# Shaping an antibody Fv against 5,10-methylenetetrahydrofolate reductase

A lysine, followed closely in its loop by an aspartate and a glutamate, gives this site on 5,10-methylenetetrahydrofolate reductase a patch of mixed charge. The binder is an antibody Fv. Every structure and binding outcome described here is computed rather than measured.

Target sequence: MILTKLVPYNDIKKQLDKKNKIGIVSCNSCAKICGTGGEKEMVKLSERLKKEKYSVVDTDLIGAPCMINQLKKDELKGDTTIVLACVSGIYNLKKIFPKKKIIPGLKTIGLAAIDKNNKPRLIKRLED

Starting design: VH: QVKLVQSGAEVKKPGASVKVSCKASGYTFTLYYIAWVRQAPGQGLEWIGEIDPKYGETNYAQKFQGRATMTADTSTSTVYMELSSLRSEDTAVYYCARSEGRGMPLGVWGQGTTVTVSS VL: DIQMTQSPSSLSASVGDRVTITCQASQDILIFLNWYQQKPGKAPKLLIYYTSYRQSGVPSRFSGSGSGTDYTFTISSLQPEDIATYYCQQSYSYTPTFGGGTKVEIK

In silico complex, binder last:
């Protein structure tokens, strides 16, 4: 699996305009397991943005956006999409939706395995 | 609590259709797919297809293409599966299940609906 | 469609035994392999997803491993309540498929 960490909220917010119609899309596999995505983290980000008067028009879950054969080929709602996924998932969404403004919401750390407490543990760092 | 509650048992004759319902509660209905899986008596599990309730888009196993129809009603958080041109081989327990996305693991299951096709 | 070959089709073991079930895919499924438990008269229950991750509330005696085409499910110490049929399922493709099942009984 791929280990990720959250991009700081302020670094996401710097890429937004109050007039943007924001969609949020999350990976529901590695990101959910890492605790950086999934429904809980996606809703948390949506509510924080709404409290700060941004227009969040959609939230959606994609099982494994890193796998092109699992990707839904529908449109992404809004003019701007924040993506809670690893670099492979972001790459695939940019390829399918080349005109969409896509903001990475996660940073890819490396390869991980599950430990005895059912938690991801870094095996090999991909970037340092 | 995440829960899926299915409609009651059905007895049908060959050539008829059956429509089974699956009412979801305890989660945001439009964020998850609903899949249908059947199990003939004494047999294993067979995946029929799935629906994205948000967009109404469906994906069926080749064996069921043209016979299975899935729909979603977001106002009632309910998915329906209709199987047409029933045969005795369609006698099975039909389960709905919530998946994590297209073709993903099935984490929550309904109680099952027995469909019996007999003359 | 991706074919899943599950073995054995049945087994009997004693309480406390280590039980191992295998599943082989007809092509590489990149760890997208899940395990379900089904007790008689009940709906299936997801135990393990993505090869090795336990679903919430699943005892630690249940584990999974594997990669590529070859996957293994293990019960480290069989308990009486583990009598069930176990199914693997690939969730790599758009049309997930199940293995034929393994019936586990107590001697």
């Amino acid at each position: 699996m791929i280990l990720t960490k959250l991009v700081p909220y302020n670094d996401i917010k710097k890429q937004l305009d109050k007039k943007n119609k924001i969609g949020i899309v999350s990976c529901n596999s590695c990101a959910k397991i890492c605790g950086t995505g999934g429904e809980k983290e996606m809703v948390k980000l949506s509510e924080r943005l709404k409290k700060e008067k941004y227009s969040v028009v959609d939230t959606d879950l994609i099982g494994a956006p890193c796998m092109i054969n699992q990707l839904k080929k529908d449109e992404l709602k809004g003019d701007t999409t924040i993506v809670l996924a690893c670099v492979s998932g972001i790459y695939n969404l940019k390829k399918i939706f080349p005109k969409k403004k896509i903001i990475p919401g996660l940073k890819t750390i490396g390869l991980a395995a599950i430990d005895k407490n059912n938690k991801p543990r870094l095996i090999k760092r991909l970037e340092d | 609590q995440v829960k899926l509650v299915q409609s009651g048992a059905e007895v049908k004759k060959p050539g008829a259709s059956v429509k089974v319902s699956c009412k979801a509660s305890g989660y945001t209905f439009t964020l998850y797919y609903i899949a249908w899986v059947r199990q003939a008596p004494g047999q294993g599990l067979e995946w029929i297809g799935e629906i994205d309730p948000k967009y109404g888009e469906t994906n069926y196993a080749q064996k069921f293409q043209g016979r299975a129809t899935m729909t979603a009603d977001t106002s009632t958080s309910t998915v329906y599966m209709e199987l047409s041109s029933l045969r005795s081989e369609d006698t099975a327990v039909y389960y709905c299940a919530r998946s994590e996305g297209r073709g993903m693991p099935l984490g929550v299951w309904g109680q099952g609906t027995t469909v019996t096709v007999s003359s | 469609d991706i074919q899943m070959t599950q073995s054995p089709s049945s087994l009997s073991a004693s309480v406390g035994d280590r039980v191992t079930i295998t599943c082989q895919a007809s092509q590489d499924i990149l760890i997208f392999l899940n395990w379900y438990q089904q007790k008689p008269g009940k709906a299936p229950k997801l135990l393990i997803y993505y090869t090795s991750y336990r679903q919430s509330g699943v005892p630690s005696r249940f584990s999974g491993s594997g990669s590529g085409t070859d996957y293994t499910f293990t019960i480290s110490s069989l308990q009486p309540e583990d009598i069930a049929t176990y199914y693997c399922q690939q969730s790599y493709s758009y049309t997930p498929t199940f293995g034929g099942g393994t019936k586990v009984e107590i001697k």

Binder residues carry HC (heavy chain) or LC (light chain) and are numbered sequentially along each chain. Unprefixed residues belong to the target. Each design is built from, and compared with, the best so far, called the working design.

## Design 1: HC Y32R

If the binder takes on HC Y32R, its engagement with the target will likely be severely impaired. HC Tyr32, in CDR-H1, hydrogen-bonds to Glu39 and lies against Leu61. Arginine could in principle pair with Glu39, but the variant yields no reliable pose, suggesting that the aromatic ring matters. The tyrosine stays.

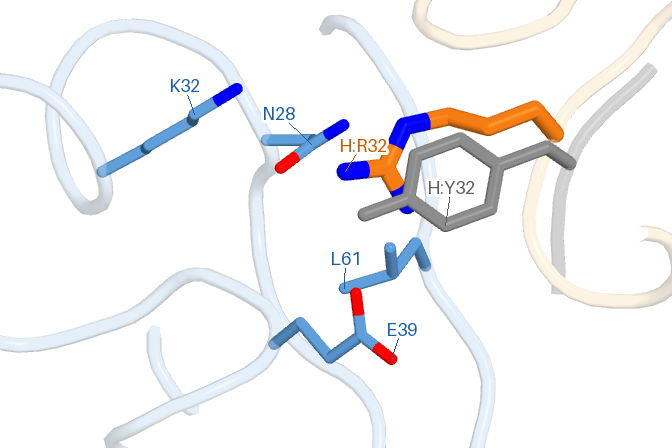
HC Y32R near Glu39 and Leu61, with the old side chain gray, the new one orange and target residues blue. These views use one predicted model apiece and draw its polar contacts as dashes; a bond that most other predictions lack is treated as absent in the text.

## Design 2: HC K54Y and Y55H

Predicted affinity with HC K54Y and Y55H is badly compromised. In CDR-H2, HC Lys54 forms a salt bridge with Asp58 and a hydrogen bond to the Thr59 backbone, while HC Tyr55 rests on Lys77. The variant cannot be placed with confidence. Losing the charge pair is a plausible cause, though either mutation could be responsible, and neither is kept.

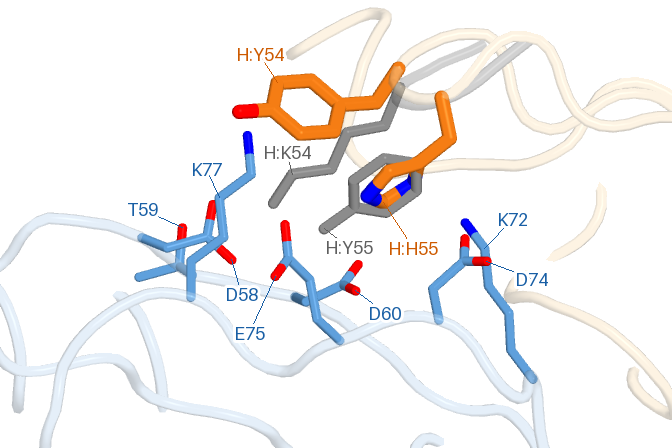
HC K54Y and Y55H laid onto the earlier pose, near Asp58, Thr59 and Lys77.

## Design 3: HC K54N and LC R54T

Under HC K54N and LC R54T, modelled binding is far worse. Asparagine cannot form a salt bridge with Asp58, and threonine replaces a CDR-L2 arginine whose backbone bonds to Asn118. Again no dependable pose emerges, and both are dropped. The loss of HC Lys54 is a shared suspect with Design 2.

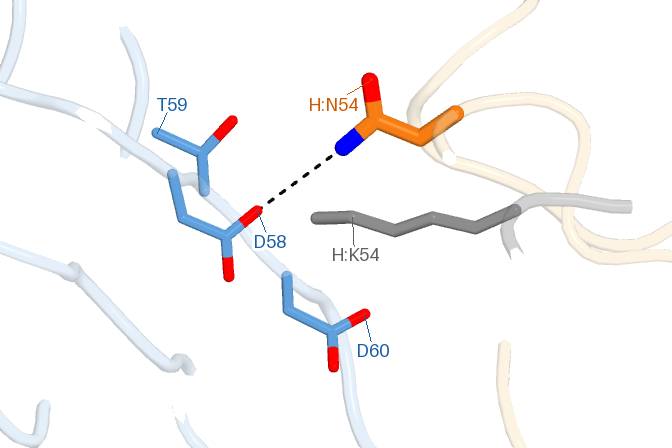
HC K54N beside Asp58, Thr59 and Asp60.

## Design 4: HC D52N

HC D52N is expected to raise affinity for the target. HC Asp52, in CDR-H2, forms a salt bridge with Lys72 but sits near the like-charged Asp74. Asparagine makes no lasting contact, while HC Lys54 gains a salt bridge with Asp60. Relief of repulsion apparently outweighs the lost pairing with Lys72. This becomes the working design.

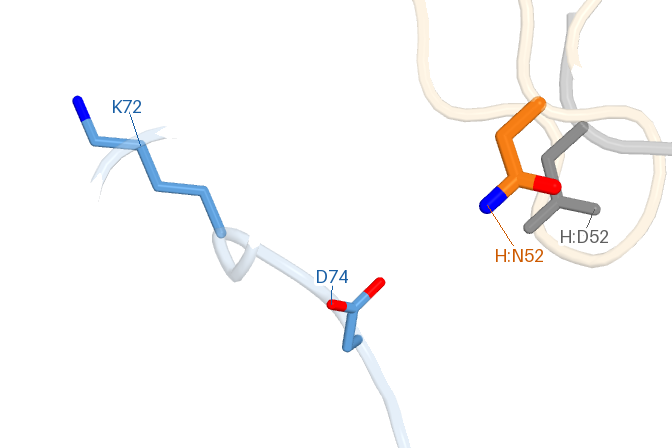
HC D52N near Lys72 and Asp74.

## Design 5: HC E100Q and M104P

The predicted outcome for HC E100Q with M104P is a large loss. In CDR-H3, glutamine gives up the salt bridge from HC Glu100 to Lys32 and bonds to the Asn28 backbone. HC Met104 lies against Gly63 and Gln70, whereas proline only grazes Gln70. The pose shifts, and light-chain packing on Ile33 and Ile114 is partly lost. The pair is discarded.

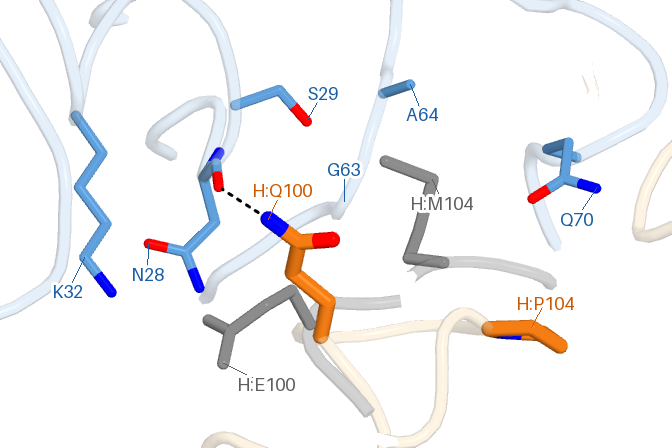
HC E100Q and M104P among Asn28, Lys32, Gly63 and Gln70.

## Design 6: LC Y53T and Y94M

With LC Y53T and Y94M, engagement will likely be impaired. LC Tyr53, in CDR-L2, covers Ile33, Ile114 and Asn118, which the short threonine scarcely reaches. In CDR-L3, methionine retains the contact of LC Tyr94 with Lys72 but not with Asn69. Reduced packing at either position could explain the result, and both tyrosines stay.

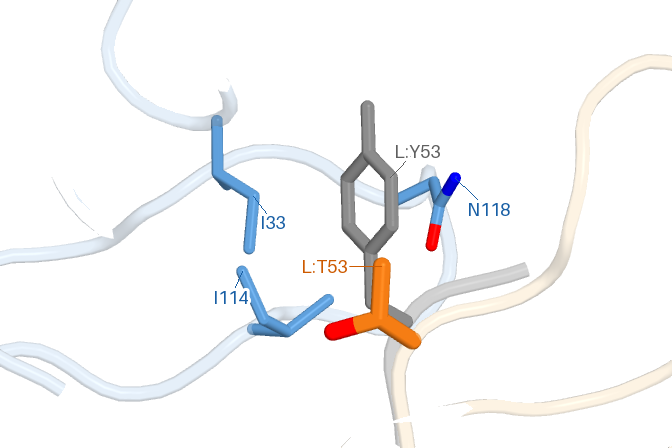
LC Y53T facing Ile33, Ile114 and Asn118.

## Design 7: HC E57S and E100Q

Predicted affinity with HC E57S and E100Q is improved. Serine removes another CDR-H2 negative charge near Asp74 and hydrogen-bonds to Glu75, as HC Asn52 now does too. HC Gln100 trades the Lys32 salt bridge for hydrogen bonds to the backbones of Asn28 and Gly63. Neutral polar groups seem to suit these spots, although the credit cannot be divided. Both mutations enter the working design.

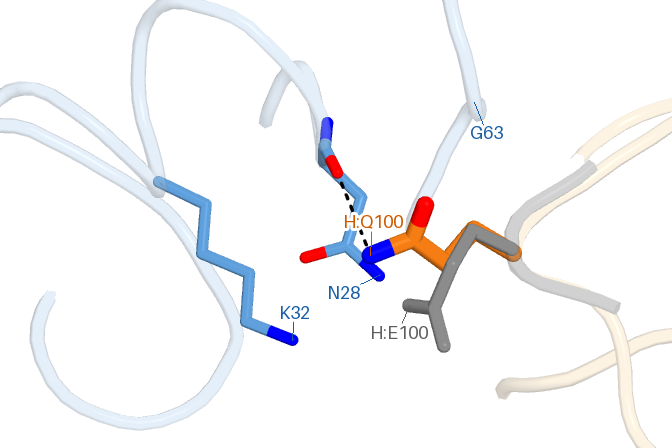
HC E100Q near Asn28, Lys32 and Gly63.

## Design 8: HC R102K and M104P

Under HC R102K and M104P, computed binding is much worse. HC Arg102, in CDR-H3, bonds to the Asn69 backbone and, through its own backbone, to Gln70. Lysine instead pairs with Asp60 and Asp74 in a shifted pose, and proline again loses Gly63. The new salt bridges apparently cannot offset these losses and the broken bonds to Glu75. Neither mutation is retained.

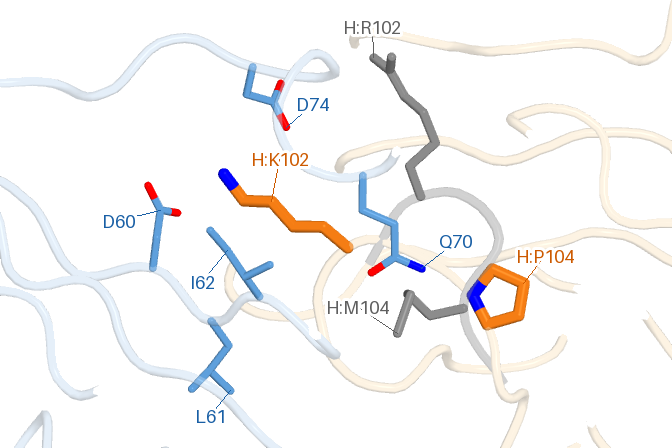
HC R102K and M104P near Asp60, Gln70 and Asp74, with the old binder laid onto the new pose.

## Design 9: HC Y55F

HC Y55F is expected to lower affinity sharply. Without its hydroxyl, the ring moves from Glu75 and Lys77 to Asp74 and Glu75, and HC Asn52 and HC Ser57 both lose their bonds to Glu75. The hydroxyl has no hydrogen bond of its own to the target, so its role is uncertain, but it may help seat CDR-H2 on this polar surface. Tyrosine stays.

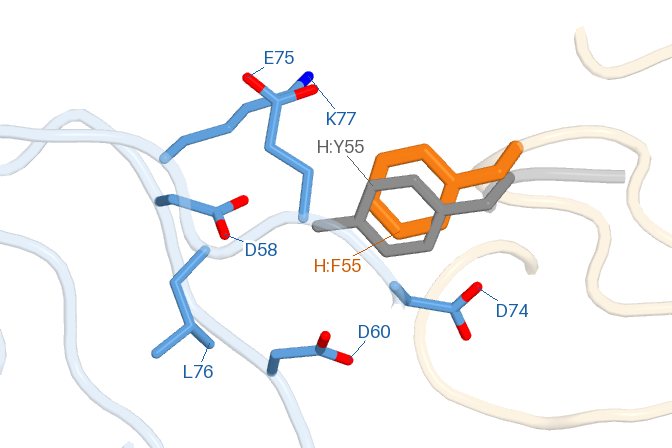
HC Y55F beside Asp74, Glu75 and Lys77.

## Design 10: HC S57K and R102K

The modelled outcome for HC S57K with R102K is a heavy loss. HC Lys57 forms a salt bridge with Asp74 in place of serine's bond to Glu75. HC Lys102 contacts Met67 and Gln70 but misses the Asn69 backbone. The lost hydrogen bonds may be worth more than the new charge pair, and the working design stands.

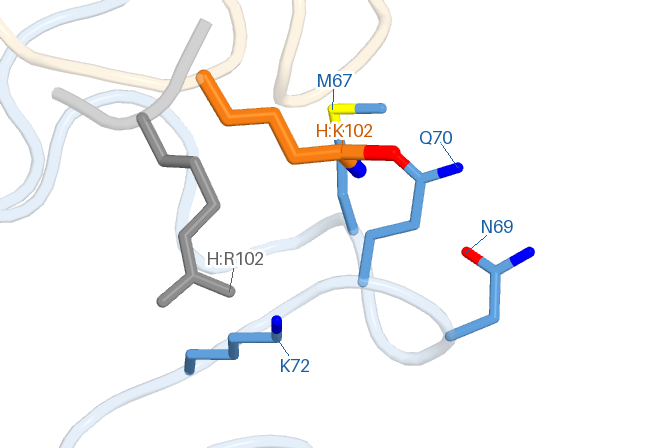
HC R102K near Met67, Asn69, Gln70 and Lys72.

## Design 11: HC M104P

If the binder takes on HC M104P alone, its engagement will likely be impaired. Proline leaves Gly63 and hardly reaches Gln70, the pose shifts, and CDR-H2 loses its bonds to Glu75. A short, rigid residue seems a poor substitute for methionine, which stays. Design 8 fares worse still, suggesting that HC R102K adds its own cost there.

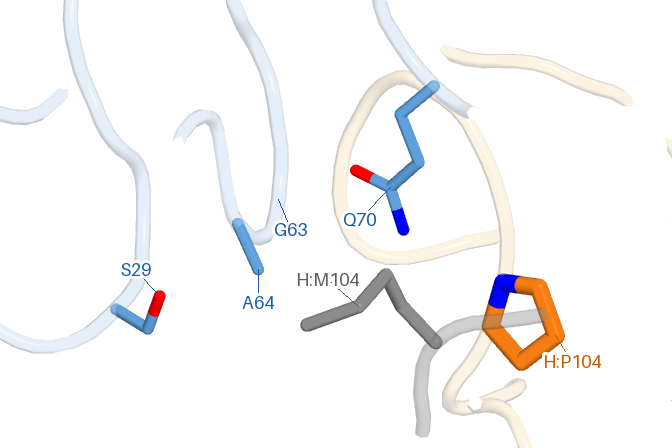
HC M104P near Gly63 and Gln70.

## Design 12: LC L30G and S52A

Predicted affinity with LC L30G and S52A is improved. LC position 30, in CDR-L1, has no stable target contact as leucine or glycine. LC position 52, in CDR-L2, only brushes Ile114 and Asn118 as serine or alanine. The contacts do not explain the gain. Both mutations join the working design.

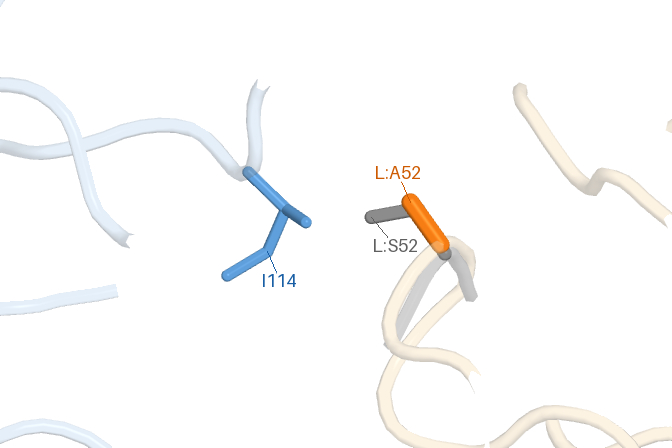
LC S52A beside Ile114.

## Design 13: HC N52D and LC A52E

Under HC N52D and LC A52E, modelled binding is worse. LC Glu52 gains packing and a hydrogen bond to the backbone of Ile114. The restored HC Asp52, however, makes no steady contact, and both it and HC Ser57 lack the bonds to Glu75. Repulsion from the acidic loop would agree with Design 4, though LC Glu52 may contribute. Both are rejected.

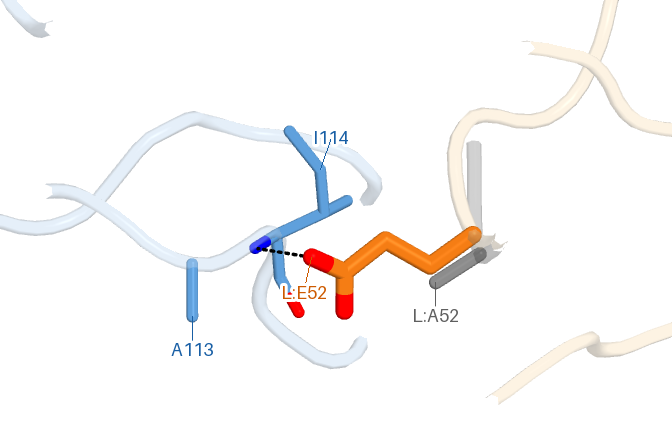
LC A52E beside Ala113 and Ile114.

## Design 14: HC R102K and LC R54N

HC R102K with LC R54N is expected to lower affinity greatly. Lysine loses the bonds to Asn69 and Gln70 while remaining near the like-charged Lys72. LC Asn54 keeps the backbone bond to Asn118 but not the packing. HC Lys54 also loses its salt bridge with Asp60. Positive charge alone seems insufficient at HC position 102, and both arginines stay.

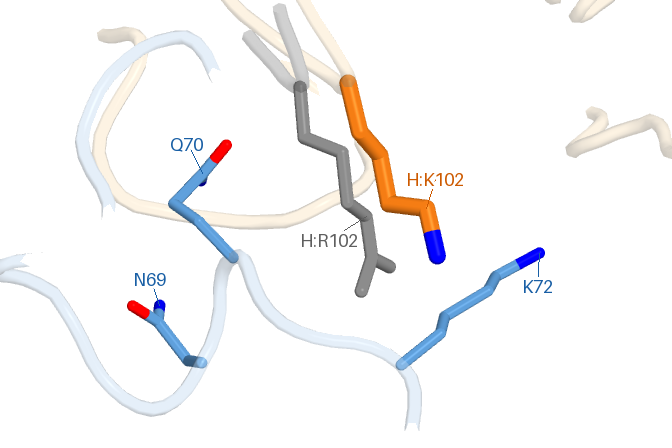
HC R102K near Asn69, Gln70 and Lys72.

## Design 15: HC R102T and M104L

The predicted outcome for HC R102T with M104L is a loss. Threonine gives up the bonds to Asn69 and Gln70, while leucine lies against Asn28, Ser29 and Gly63 but leaves Gln70. The bonds from HC Asn52 and HC Ser57 to Glu75 also disappear. A weaker CDR-H3 hold on Asn69 and Gln70 is a plausible cause, and neither mutation is kept.

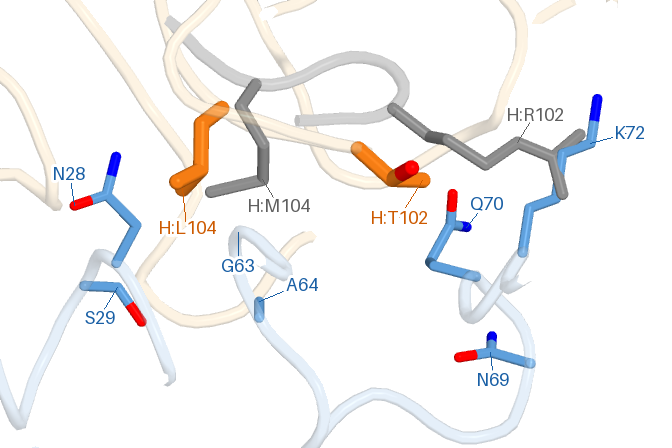
HC R102T and M104L among Asn28, Gly63, Asn69 and Gln70.

## The resulting Fv

Design 12 is the best overall, combining HC D52N, E57S and E100Q with LC L30G and S52A. It is predicted to bind far better than the starting design, with a confidently modelled interface.

Final sequence: VH: QVKLVQSGAEVKKPGASVKVSCKASGYTFTLYYIAWVRQAPGQGLEWIGEINPKYGSTNYAQKFQGRATMTADTSTSTVYMELSSLRSEDTAVYYCARSQGRGMPLGVWGQGTTVTVSS VL: DIQMTQSPSSLSASVGDRVTITCQASQDIGIFLNWYQQKPGKAPKLLIYYTAYRQSGVPSRFSGSGSGTDYTFTISSLQPEDIATYYCQQSYSYTPTFGGGTKVEIK

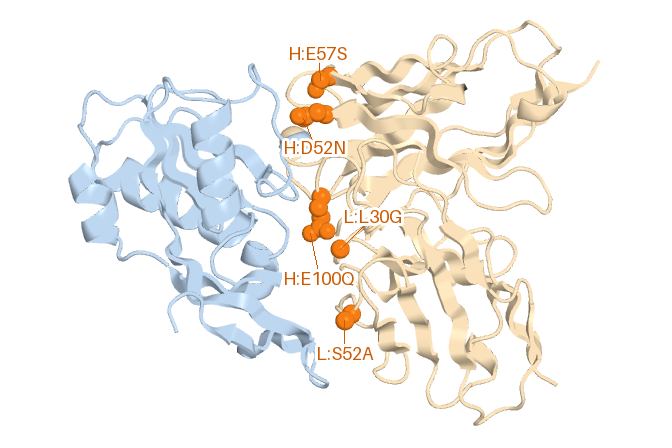
The whole complex, with the target pale blue, the binder pale orange and side chains that differ from the start as orange spheres.

## What the target wants

The predictions favor neutral hydrogen-bonding side chains at HC 52 and 57, facing Asp74 and Glu75, and tyrosine at HC 55. They also favor tyrosine at HC 32, against Glu39 and Leu61, and methionine at HC 104, against Gly63 and Gln70.

On evidence from paired mutations, they prefer lysine at HC 54 for Asp58 and Asp60, glutamine at HC 100 for Asn28, and arginine at HC 102 for the Asn69 backbone. The same qualification applies to tyrosines at LC 53, over Ile33 and Ile114, and LC 94, on Asn69, to arginine at LC 54, and to small residues at LC 30 and 52.

They disfavor negative charge near Asp74, proline at HC 104, arginine at HC 32 and phenylalanine at HC 55. New salt bridges are not expected to rescue a design that gives up the packing and hydrogen bonds around them.